Client: The target is a type II toxin-antitoxin system RelE/ParE family toxin from Phyllobacteriaceae, and the binder is a nanobody.
Target sequence: MAYRLIFAPLAERDLAEIEAFISVESPLAAQRMILRFEKAAMMLTERPYVGAPVLLPKRRGLRKWTVSPYVIFYRIADEELQIVRILHSARDIHRQLPTE
Starting nanobody sequence: QVQLVESGGGLVQAGGSLRLSCAASESLSSFKDMGWFRQAPGPEREFVATISILSGLGYYRNSVKGRFTISRDNAKNTVYLQMNNMKPEDTAVYYCAASRGYFSTDPERFQYWGQGTQVTVSS

Structure prediction before any mutation:
Amino acid sequence: MAYRLIFAPLAERDLAEIEAFISVESPLAAQRMILRFEKAAMMLTERPYVGAPVLLPKRRGLRKWTVSPYVIFYRIADEELQIVRILHSARDIHRQLPTE
Amino acid sequence: QVQLVESGGGLVQAGGSLRLSCAASESLSSFKDMGWFRQAPGPEREFVATISILSGLGYYRNSVKGRFTISRDNAKNTVYLQMNNMKPEDTAVYYCAASRGYFSTDPERFQYWGQGTQVTVSS
Repeated sequence: MAYRLIFAPLAERDLAEIEAFISVESPLAAQRMILRFEKAAMMLTERPYVGAPVLLPKRRGLRKWTVSPYVIFYRIADEELQIVRILHSARDIHRQLPTE
Repeated sequence: QVQLVESGGGLVQAGGSLRLSCAASESLSSFKDMGWFRQAPGPEREFVATISILSGLGYYRNSVKGRFTISRDNAKNTVYLQMNNMKPEDTAVYYCAASRGYFSTDPERFQYWGQGTQVTVSS
């Protein structure tokens, strides 16, 4: 059984903002980017430990998976694969990631 | 008010096929995801399949992969579940569901639900 996929509220906002941003220039490119996130999330529910650990204080259990130019930050808890944030790789991830 | 209406349920012998339809009262593009859940006797609705309305990509419960196919027809505001090689354990009430939020297999993330259609697989 694959893990149950959950998007945290901030991750849903991140996705909506990314979709809107790309759509200004190209609605088709936005569709393709969202598809890439969906495929990555499905893969992570099946192989949750392939993402690298995030080695920052007070972010225990957080992992990352790159879908360039973005990074999916996620956590594995109980029977859930929890998508926590989706951030552009150039952003200050230390300030953008929630602490535990 | 969003309405989802399922059809196509019924009795089928094991190994047989059924196709469920879910007609939406508004454009499918107003949703991010749609899907099918099922409930056998008991309290839990079980994830069966979802489809991203934008991409058309489907995601399936492992026990139905290769047997069931979810698809959409945007022009008809309809989502389909093609169920092949059916087994007695597929017997359940099947519910169509829709969400304005992003992809999830958790029924609590779906805001709109149909009334359900009975599927019975005889051995």
Structures and outcomes alike here are computed, not measured: plausible predictions from a structural model that no experiment has checked.

Client: Counting residues straight along each chain, what does L57M/Y102L/D106T do? Position 57 is in CDR2, the other two in CDR3.

Consultant: It underperforms the parent sequence in silico, so the parent stays as it is. In the parent, Leu57 packs against target Lys39 and Met42, Tyr102 packs on Leu15 and Ala16 while hydrogen-bonding Glu19, and Asp106 rests on Ile6. With the three mutations, the model finds no placement it trusts, so there are no new contacts to read. One plausible factor is that leucine cannot replace the tyrosine's hydrogen bond to Glu19, but the mutations arrive together and none can be singled out.

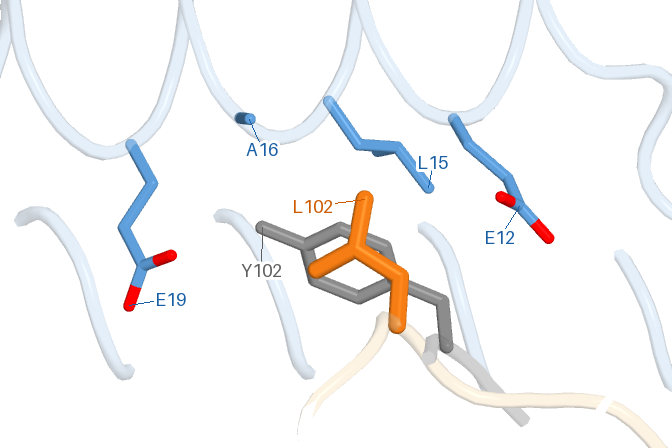
Y102L, with the old side chain in gray, the new one in orange and target residues Glu12, Leu15, Ala16 and Glu19 in blue. The close-ups each come from a single predicted structure, whose polar contacts are dashed; some don't hold up in repeat predictions, and the text doesn't count them.

Client: Next is G58M/F103I/R109M, with one change in CDR2 and two in CDR3. How does it fare?

Consultant: It strongly outperforms the parent in silico, and all three mutations carry forward. Arg109 starts with a salt bridge to target Glu12 and a side-chain hydrogen bond to the backbone of Phe7; Met109 gives up both and packs on Ile6. Ile103 keeps Phe103's contacts with Glu38 and Met42 but drops Leu5. Residue 58 only grazes Met42 as glycine and has no steady contact as methionine. The likeliest reading is that a greasy side chain suits Ile6 well enough to outweigh the lost polar bonds, though the gain belongs to the set.

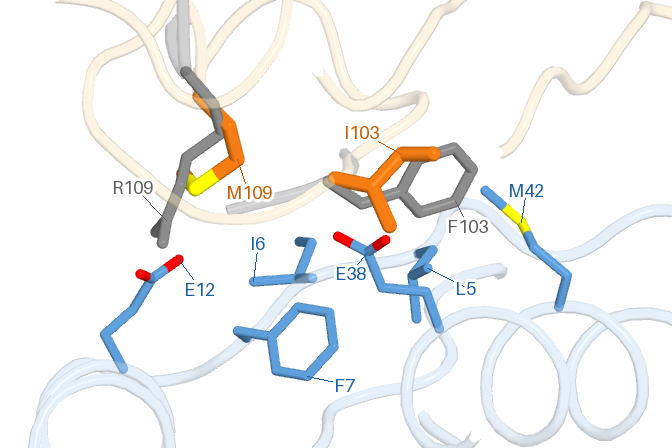
F103I and R109M, shown with target residues Leu5, Ile6, Phe7, Glu12, Glu38 and Met42.

Client: From that new parent, what about M58G/G101N/I103F? It restores the original residues at 58 and 103 and adds asparagine at 101.

Consultant: A large predicted loss, so the parent keeps Met58, Gly101 and Ile103. Ile103 sits against target Glu38 and Met42, Gly101 lies at the edge of Glu12, and Met58 touches nothing steadily. The variant has no reliable modelled pose, which leaves the contacts unable to explain the drop. Phenylalanine's extra bulk at 103 may be harder to fit in this parent, but the new asparagine is an equally open suspect.

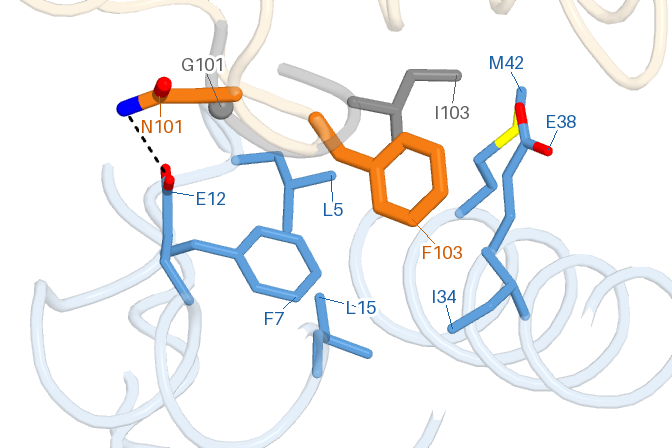
G101N and I103F, shown with target residues Leu5, Phe7, Glu12, Leu15, Ile34, Glu38 and Met42.

Client: And L54I/Y59W/I103K, which changes two CDR2 positions and one in CDR3?

Consultant: This variant underperforms in silico, and the parent is unchanged. The binder stays in place and most contacts survive. Ile54 still packs on target Glu19 and Ile34 but loses Leu54's contact with Gln31. Trp59 packs on Met42 and Glu46, where Tyr59 packs on Met42 and hydrogen-bonds Glu46. Lys103 touches the same Glu38 and Met42 as Ile103. The lost tyrosine hydrogen bond is a possible cost, but contacts this similar don't settle which mutation hurts.

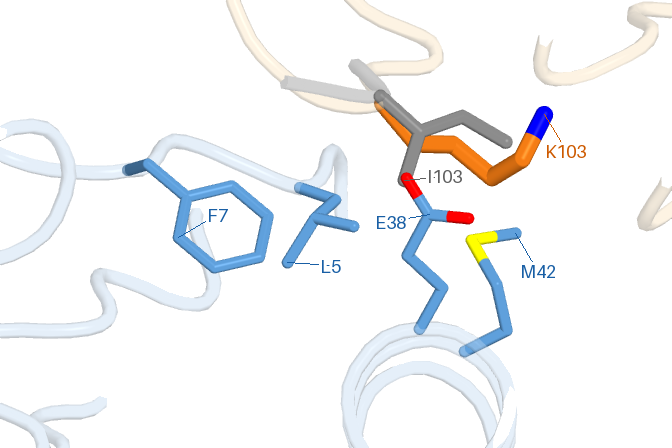
I103K, shown with target residues Leu5, Phe7, Glu38 and Met42.

Client: What if arginine goes in at two places, with K32R/I103F/M109R? Position 32 is in CDR1.

Consultant: The prediction is a large loss, and none of the three is kept. On paper the variant collects polar contacts: Arg32 forms a salt bridge with target Glu19, which Lys32 only grazes in this parent, and Arg109 regains its salt bridge to Glu12 and its side-chain hydrogen bond to the backbone of Phe7. Against that, Met109's packing on Ile6 goes, Phe103 swaps Met42 for Leu5, and Leu54 loses Glu19 and Ile34. It seems that added charge pairs don't repay the lost hydrophobic packing, though the three effects can't be separated.

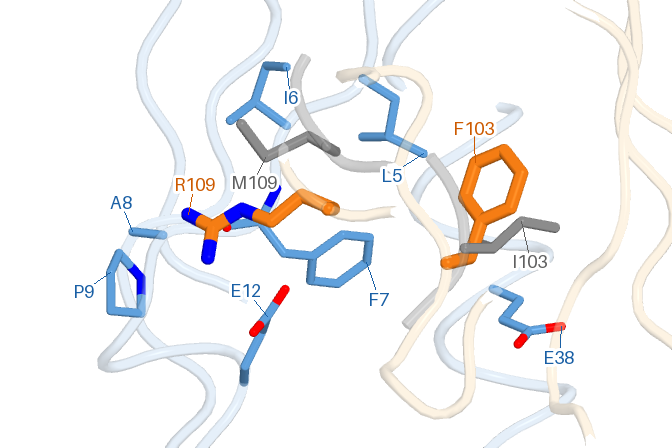
I103F and M109R, shown with target residues Leu5, Ile6, Phe7, Ala8, Pro9, Glu12 and Glu38.

Client: Consider Y102G/D106Y, both in CDR3.

Consultant: Far worse than the parent in silico, so Tyr102 and Asp106 remain. Tyr102 is deeply engaged here: it packs on target Phe7, Glu12, Leu15, Ala16 and Ile34, its side chain hydrogen-bonds Glu19 and the backbone of Leu15 and Ala16, and its own backbone bonds Glu12. Asp106 forms a salt bridge with Arg4 and packs on Ile6, despite the like charge of nearby Glu80. The variant gets no dependable pose. Glycine has no side chain to fill the tyrosine's place and tyrosine has no charge to pair with Arg4, so either change could plausibly do the damage.

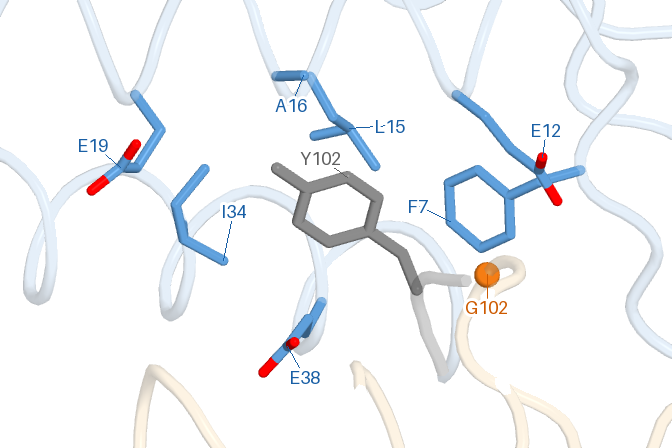
Y102G, shown with target residues Phe7, Glu12, Leu15, Ala16, Glu19, Ile34 and Glu38.

Client: How about L54T/G101K, one mutation in CDR2 and one in CDR3?

Consultant: It outperforms the parent in silico, and both mutations carry forward. Thr54 is smaller than Leu54 and keeps only the contact with target Ile34, letting go of Glu19 and Gln31. Lys101 packs on Glu12, which Gly101 merely brushes. A positive side chain beside an acidic residue is a sensible match and may account for the gain, but the pair is tested together, so Thr54 may matter too.

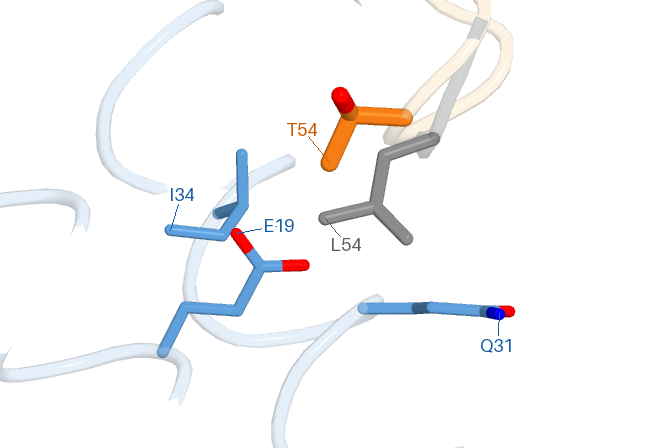
L54T, shown with target residues Glu19, Gln31 and Ile34.

Client: Against that parent, what does S52Y/S55I/D106S do? The first two are in CDR2.

Consultant: It gives a large predicted loss, and the parent stands. Ser52 and Ser55 both hydrogen-bond target Glu38, and Ser55 also packs on Ile34 and Leu35. Asp106 holds its salt bridge with Arg4. Once mutated, the binder has no pose the model can commit to. Isoleucine cannot make the serine's side-chain hydrogen bond and serine cannot replace the aspartate's charge, so polar matches are probably lost at more than one point; how much each costs is unknown.

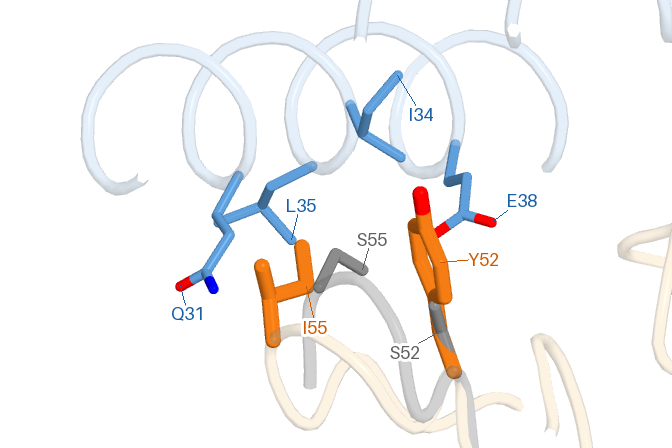
S52Y and S55I laid onto the parent's pose, shown with target residues Gln31, Ile34, Leu35 and Glu38.

Client: Then T50V/L57K, both in CDR2?

Consultant: Another steep predicted loss, and neither is kept. Thr50 makes only marginal contact with target Met42, whereas Leu57 packs on Leu35, Glu38 and Lys39. No trustworthy pose emerges for the variant. Lys57 would probably sit close to Lys39, and two positive charges side by side tend to repel, which makes L57K the more natural suspect. Nothing here isolates it from T50V.

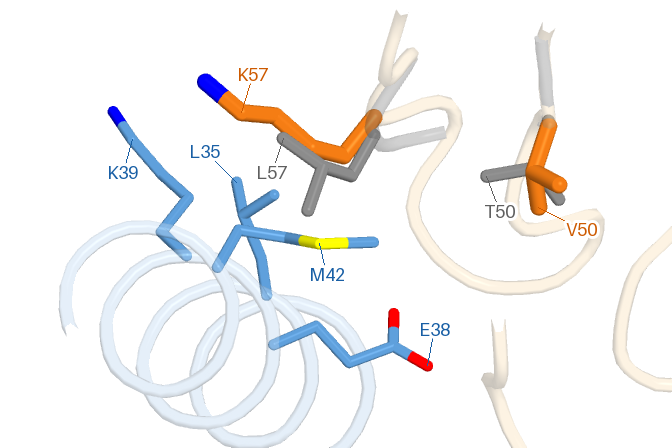
T50V and L57K laid onto the parent's pose, shown with target residues Leu35, Glu38, Lys39 and Met42.

Client: Position 57 again, this time as tyrosine: L57Y/M58G/Q111D. Residue 111 is at the far end of CDR3.

Consultant: A predicted gain, and the whole set joins the parent, returning residue 58 to its original glycine. Tyr57 packs on target Leu35 and Lys39, giving up Leu57's contact with Glu38. Tyr59 meanwhile moves its hydrogen bond from Glu46 to Glu38 and packs there, and Ile103 adds Leu5. Residues 58 and 111 touch nothing steadily before or after. An aromatic ring at 57 appears compatible with this mixed surface, but the source of the gain remains unresolved.

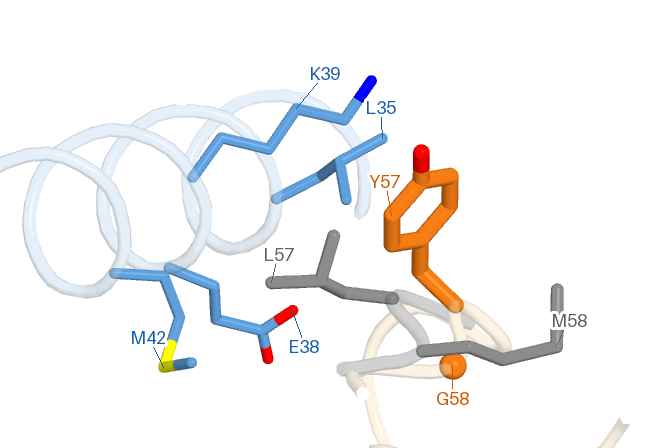
L57Y and M58G, shown with target residues Leu35, Glu38, Lys39 and Met42.

Client: With Tyr59 now placed that way, how does Y59R/D106S do?

Consultant: It underperforms by a wide margin in silico, so the parent is retained. Tyr59 hydrogen-bonds target Glu38 and packs on Glu38, Lys39 and Met42; Asp106 still pairs with Arg4. The variant has no convincing pose. Arg59 could be drawn to Glu38 but repelled by Lys39, while Ser106 lacks the charge to pair with Arg4. D106S also appears in the failing S52Y/S55I/D106S variant, which is suggestive but not proof, since it has company both times.

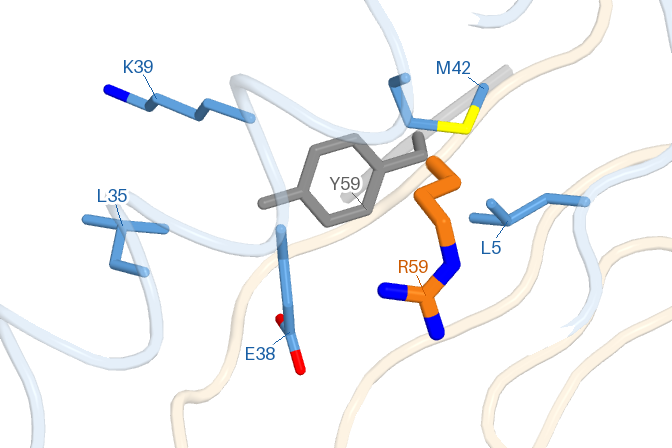
Y59R, shown with target residues Leu5, Leu35, Glu38, Lys39 and Met42.

Client: What about an all-aromatic set, K32Y/Y57W/Y102F?

Consultant: The predicted loss is large, and the parent holds. Lys32 now forms a salt bridge with target Glu19, and Tyr32 finds no steady partner at all. Trp57 keeps Tyr57's contacts with Leu35 and Lys39. Phe102 still packs on Phe7, Leu15 and Ile34, but loses Ala16, the hydrogen bond to Glu19 and the backbone bond to Glu12. Both links to Glu19 vanish together, a likely reason for the drop, though the share due to each mutation is unclear.

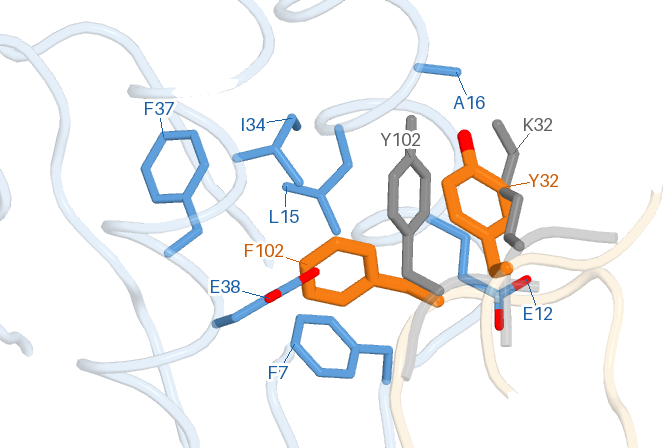
K32Y and Y102F, shown with target residues Phe7, Glu12, Leu15, Ala16, Ile34, Phe37 and Glu38.

Client: And a trimmed side chain at 59, in Y59A/S104T?

Consultant: It falls short of the parent in silico, and neither mutation is adopted. Ala59 touches only target Met42, losing the hydrogen bond to Glu38 and the packing on Glu38 and Lys39. Thr104 keeps the side-chain hydrogen bond that Ser104 makes to the backbone of Leu5. Tyr57 partly compensates by reaching Glu38 and Met42, while Ile103 trades Leu5 and Met42 for Phe7. The missing tyrosine side chain looks the likelier cost, given that residue 104 preserves its bond.

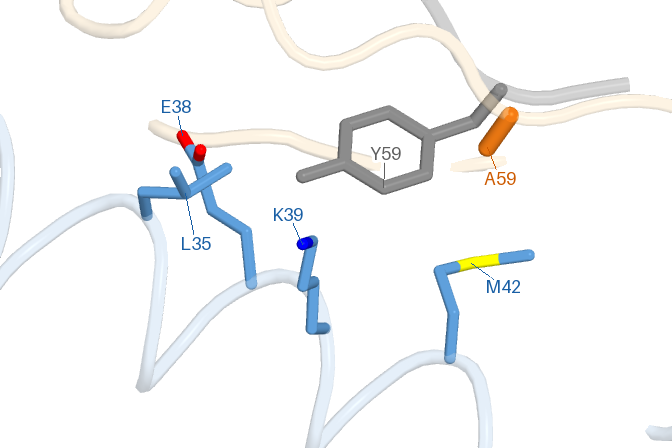
Y59A, shown with target residues Leu35, Glu38, Lys39 and Met42.

Client: Does Y59G/S104Y behave any differently?

Consultant: It does worse still relative to the parent, with a large predicted loss, so Tyr59 and Ser104 stay. Gly59 is left with a glancing touch on target Met42. Tyr104 packs on Leu5 and Phe7 but no longer hydrogen-bonds the backbone of Leu5. Nearby, Thr105 loses its backbone-to-backbone hydrogen bond with Leu5, Tyr102 loses Ala16 and Ile103 loses Met42. A bulky residue at 104 may disturb how CDR3 lies along Leu5, although Y59G contributes an unknown part.

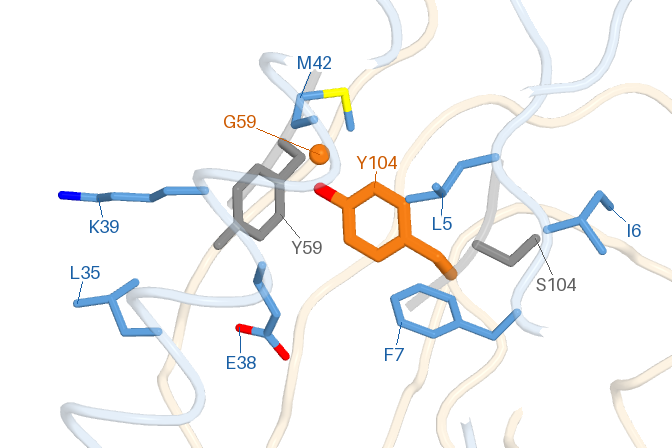
Y59G and S104Y, shown with target residues Leu5, Ile6, Phe7, Leu35, Glu38, Lys39 and Met42.

Client: How does K32Q/S52T/D106G compare?

Consultant: It is far behind the parent in silico and is set aside. Lys32 pairs with target Glu19, Ser52 hydrogen-bonds Glu38, and Asp106 pairs with Arg4 and packs on Ile6. The modelled complex has no believable arrangement. Gln32 and Gly106 each remove a charge that has an opposite partner on the target, a reasonable explanation for the loss, while the effect of the milder S52T can't be read.

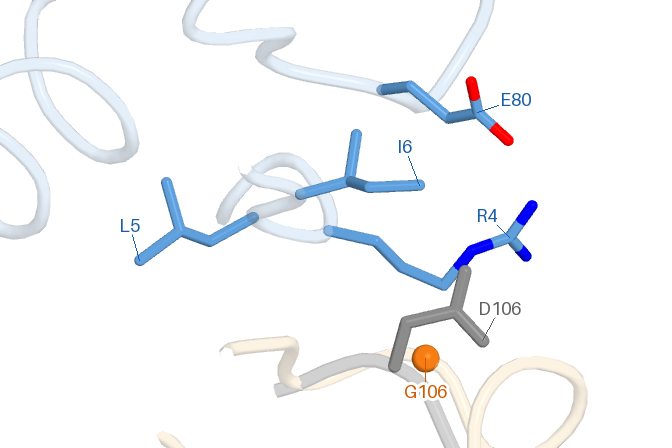
D106G, shown with target residues Arg4, Leu5, Ile6 and Glu80.

Client: And T54D/Y102K/D106W?

Consultant: Again a large predicted loss, leaving the parent sequence intact. Thr54 packs on target Ile34, Tyr102 fills its place among Phe7, Glu12, Leu15, Ala16 and Ile34 with a hydrogen bond to Glu19, and Asp106 pairs with Arg4. No credible pose remains after the changes. Lysine could attract the nearby glutamates but lacks the aromatic ring that suits the hydrophobic residues, and tryptophan cannot pair with Arg4. Which swap matters most is undetermined.

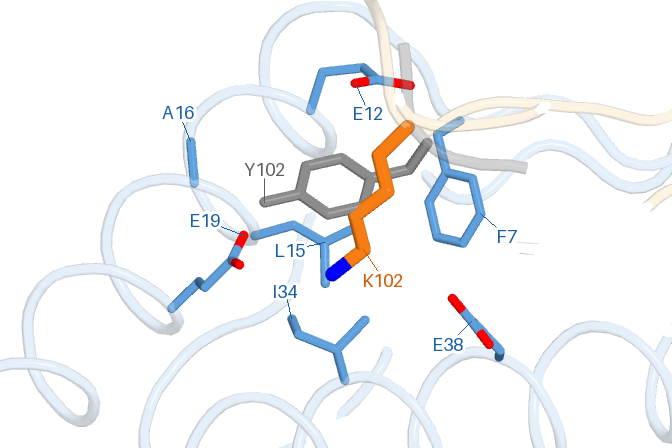
Y102K laid onto the parent's pose, shown with target residues Phe7, Glu12, Leu15, Ala16, Glu19, Ile34 and Glu38.

Client: Which design ends up best overall?

Consultant: The one created by L57Y/M58G/Q111D. Relative to the start it carries L54T, L57Y, G101K, F103I, R109M and Q111D, and it is predicted to be far better.
Final nanobody sequence: QVQLVESGGGLVQAGGSLRLSCAASESLSSFKDMGWFRQAPGPEREFVATISITSGYGYYRNSVKGRFTISRDNAKNTVYLQMNNMKPEDTAVYYCAASRKYISTDPEMFDYWGQGTQVTVSS

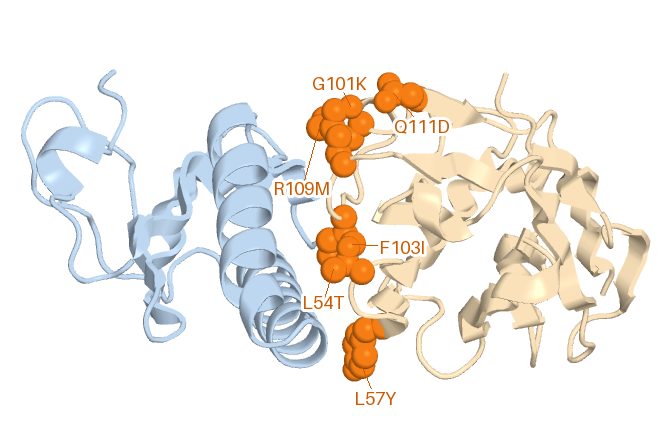
The whole final complex, with the target in pale blue, the binder in pale orange and the side chains that differ from the start as orange spheres.

Client: So what does this target want from a binder?

Consultant: The predictions favor a CDR3 that combines hydrophobic packing with a few well-placed polar groups. Position 102 wants tyrosine, whose ring packs among Phe7, Leu15, Ala16 and Ile34 while its hydrogen bond reaches Glu19; leucine, glycine, phenylalanine and lysine all appear in losing variants. Position 106 wants aspartate to pair with Arg4, and every variant that replaces it loses. Position 103 favors isoleucine over phenylalanine or lysine, and 109 favors methionine on Ile6 over arginine. Lysine at 101, beside Glu12, belongs to a winning pair. Serine at 104 bonds the backbone of Leu5; threonine keeps that bond, tyrosine does not.

In CDR2, Tyr59 serves Glu38, Lys39 and Met42 best, since tryptophan, arginine, alanine and glycine all come with losses. Tyrosine suits 57 and threonine suits 54, while Ser52 and Ser55 supply hydrogen bonds to Glu38. In CDR1, Lys32 answers Glu19.

The things to avoid are lysine at 57 near Lys39, loss of the charges at 32 and 106, and extra salt bridges bought with hydrophobic contact. Nearly all of these mutations are tested in company, so each preference is a well-supported guess rather than an isolated effect.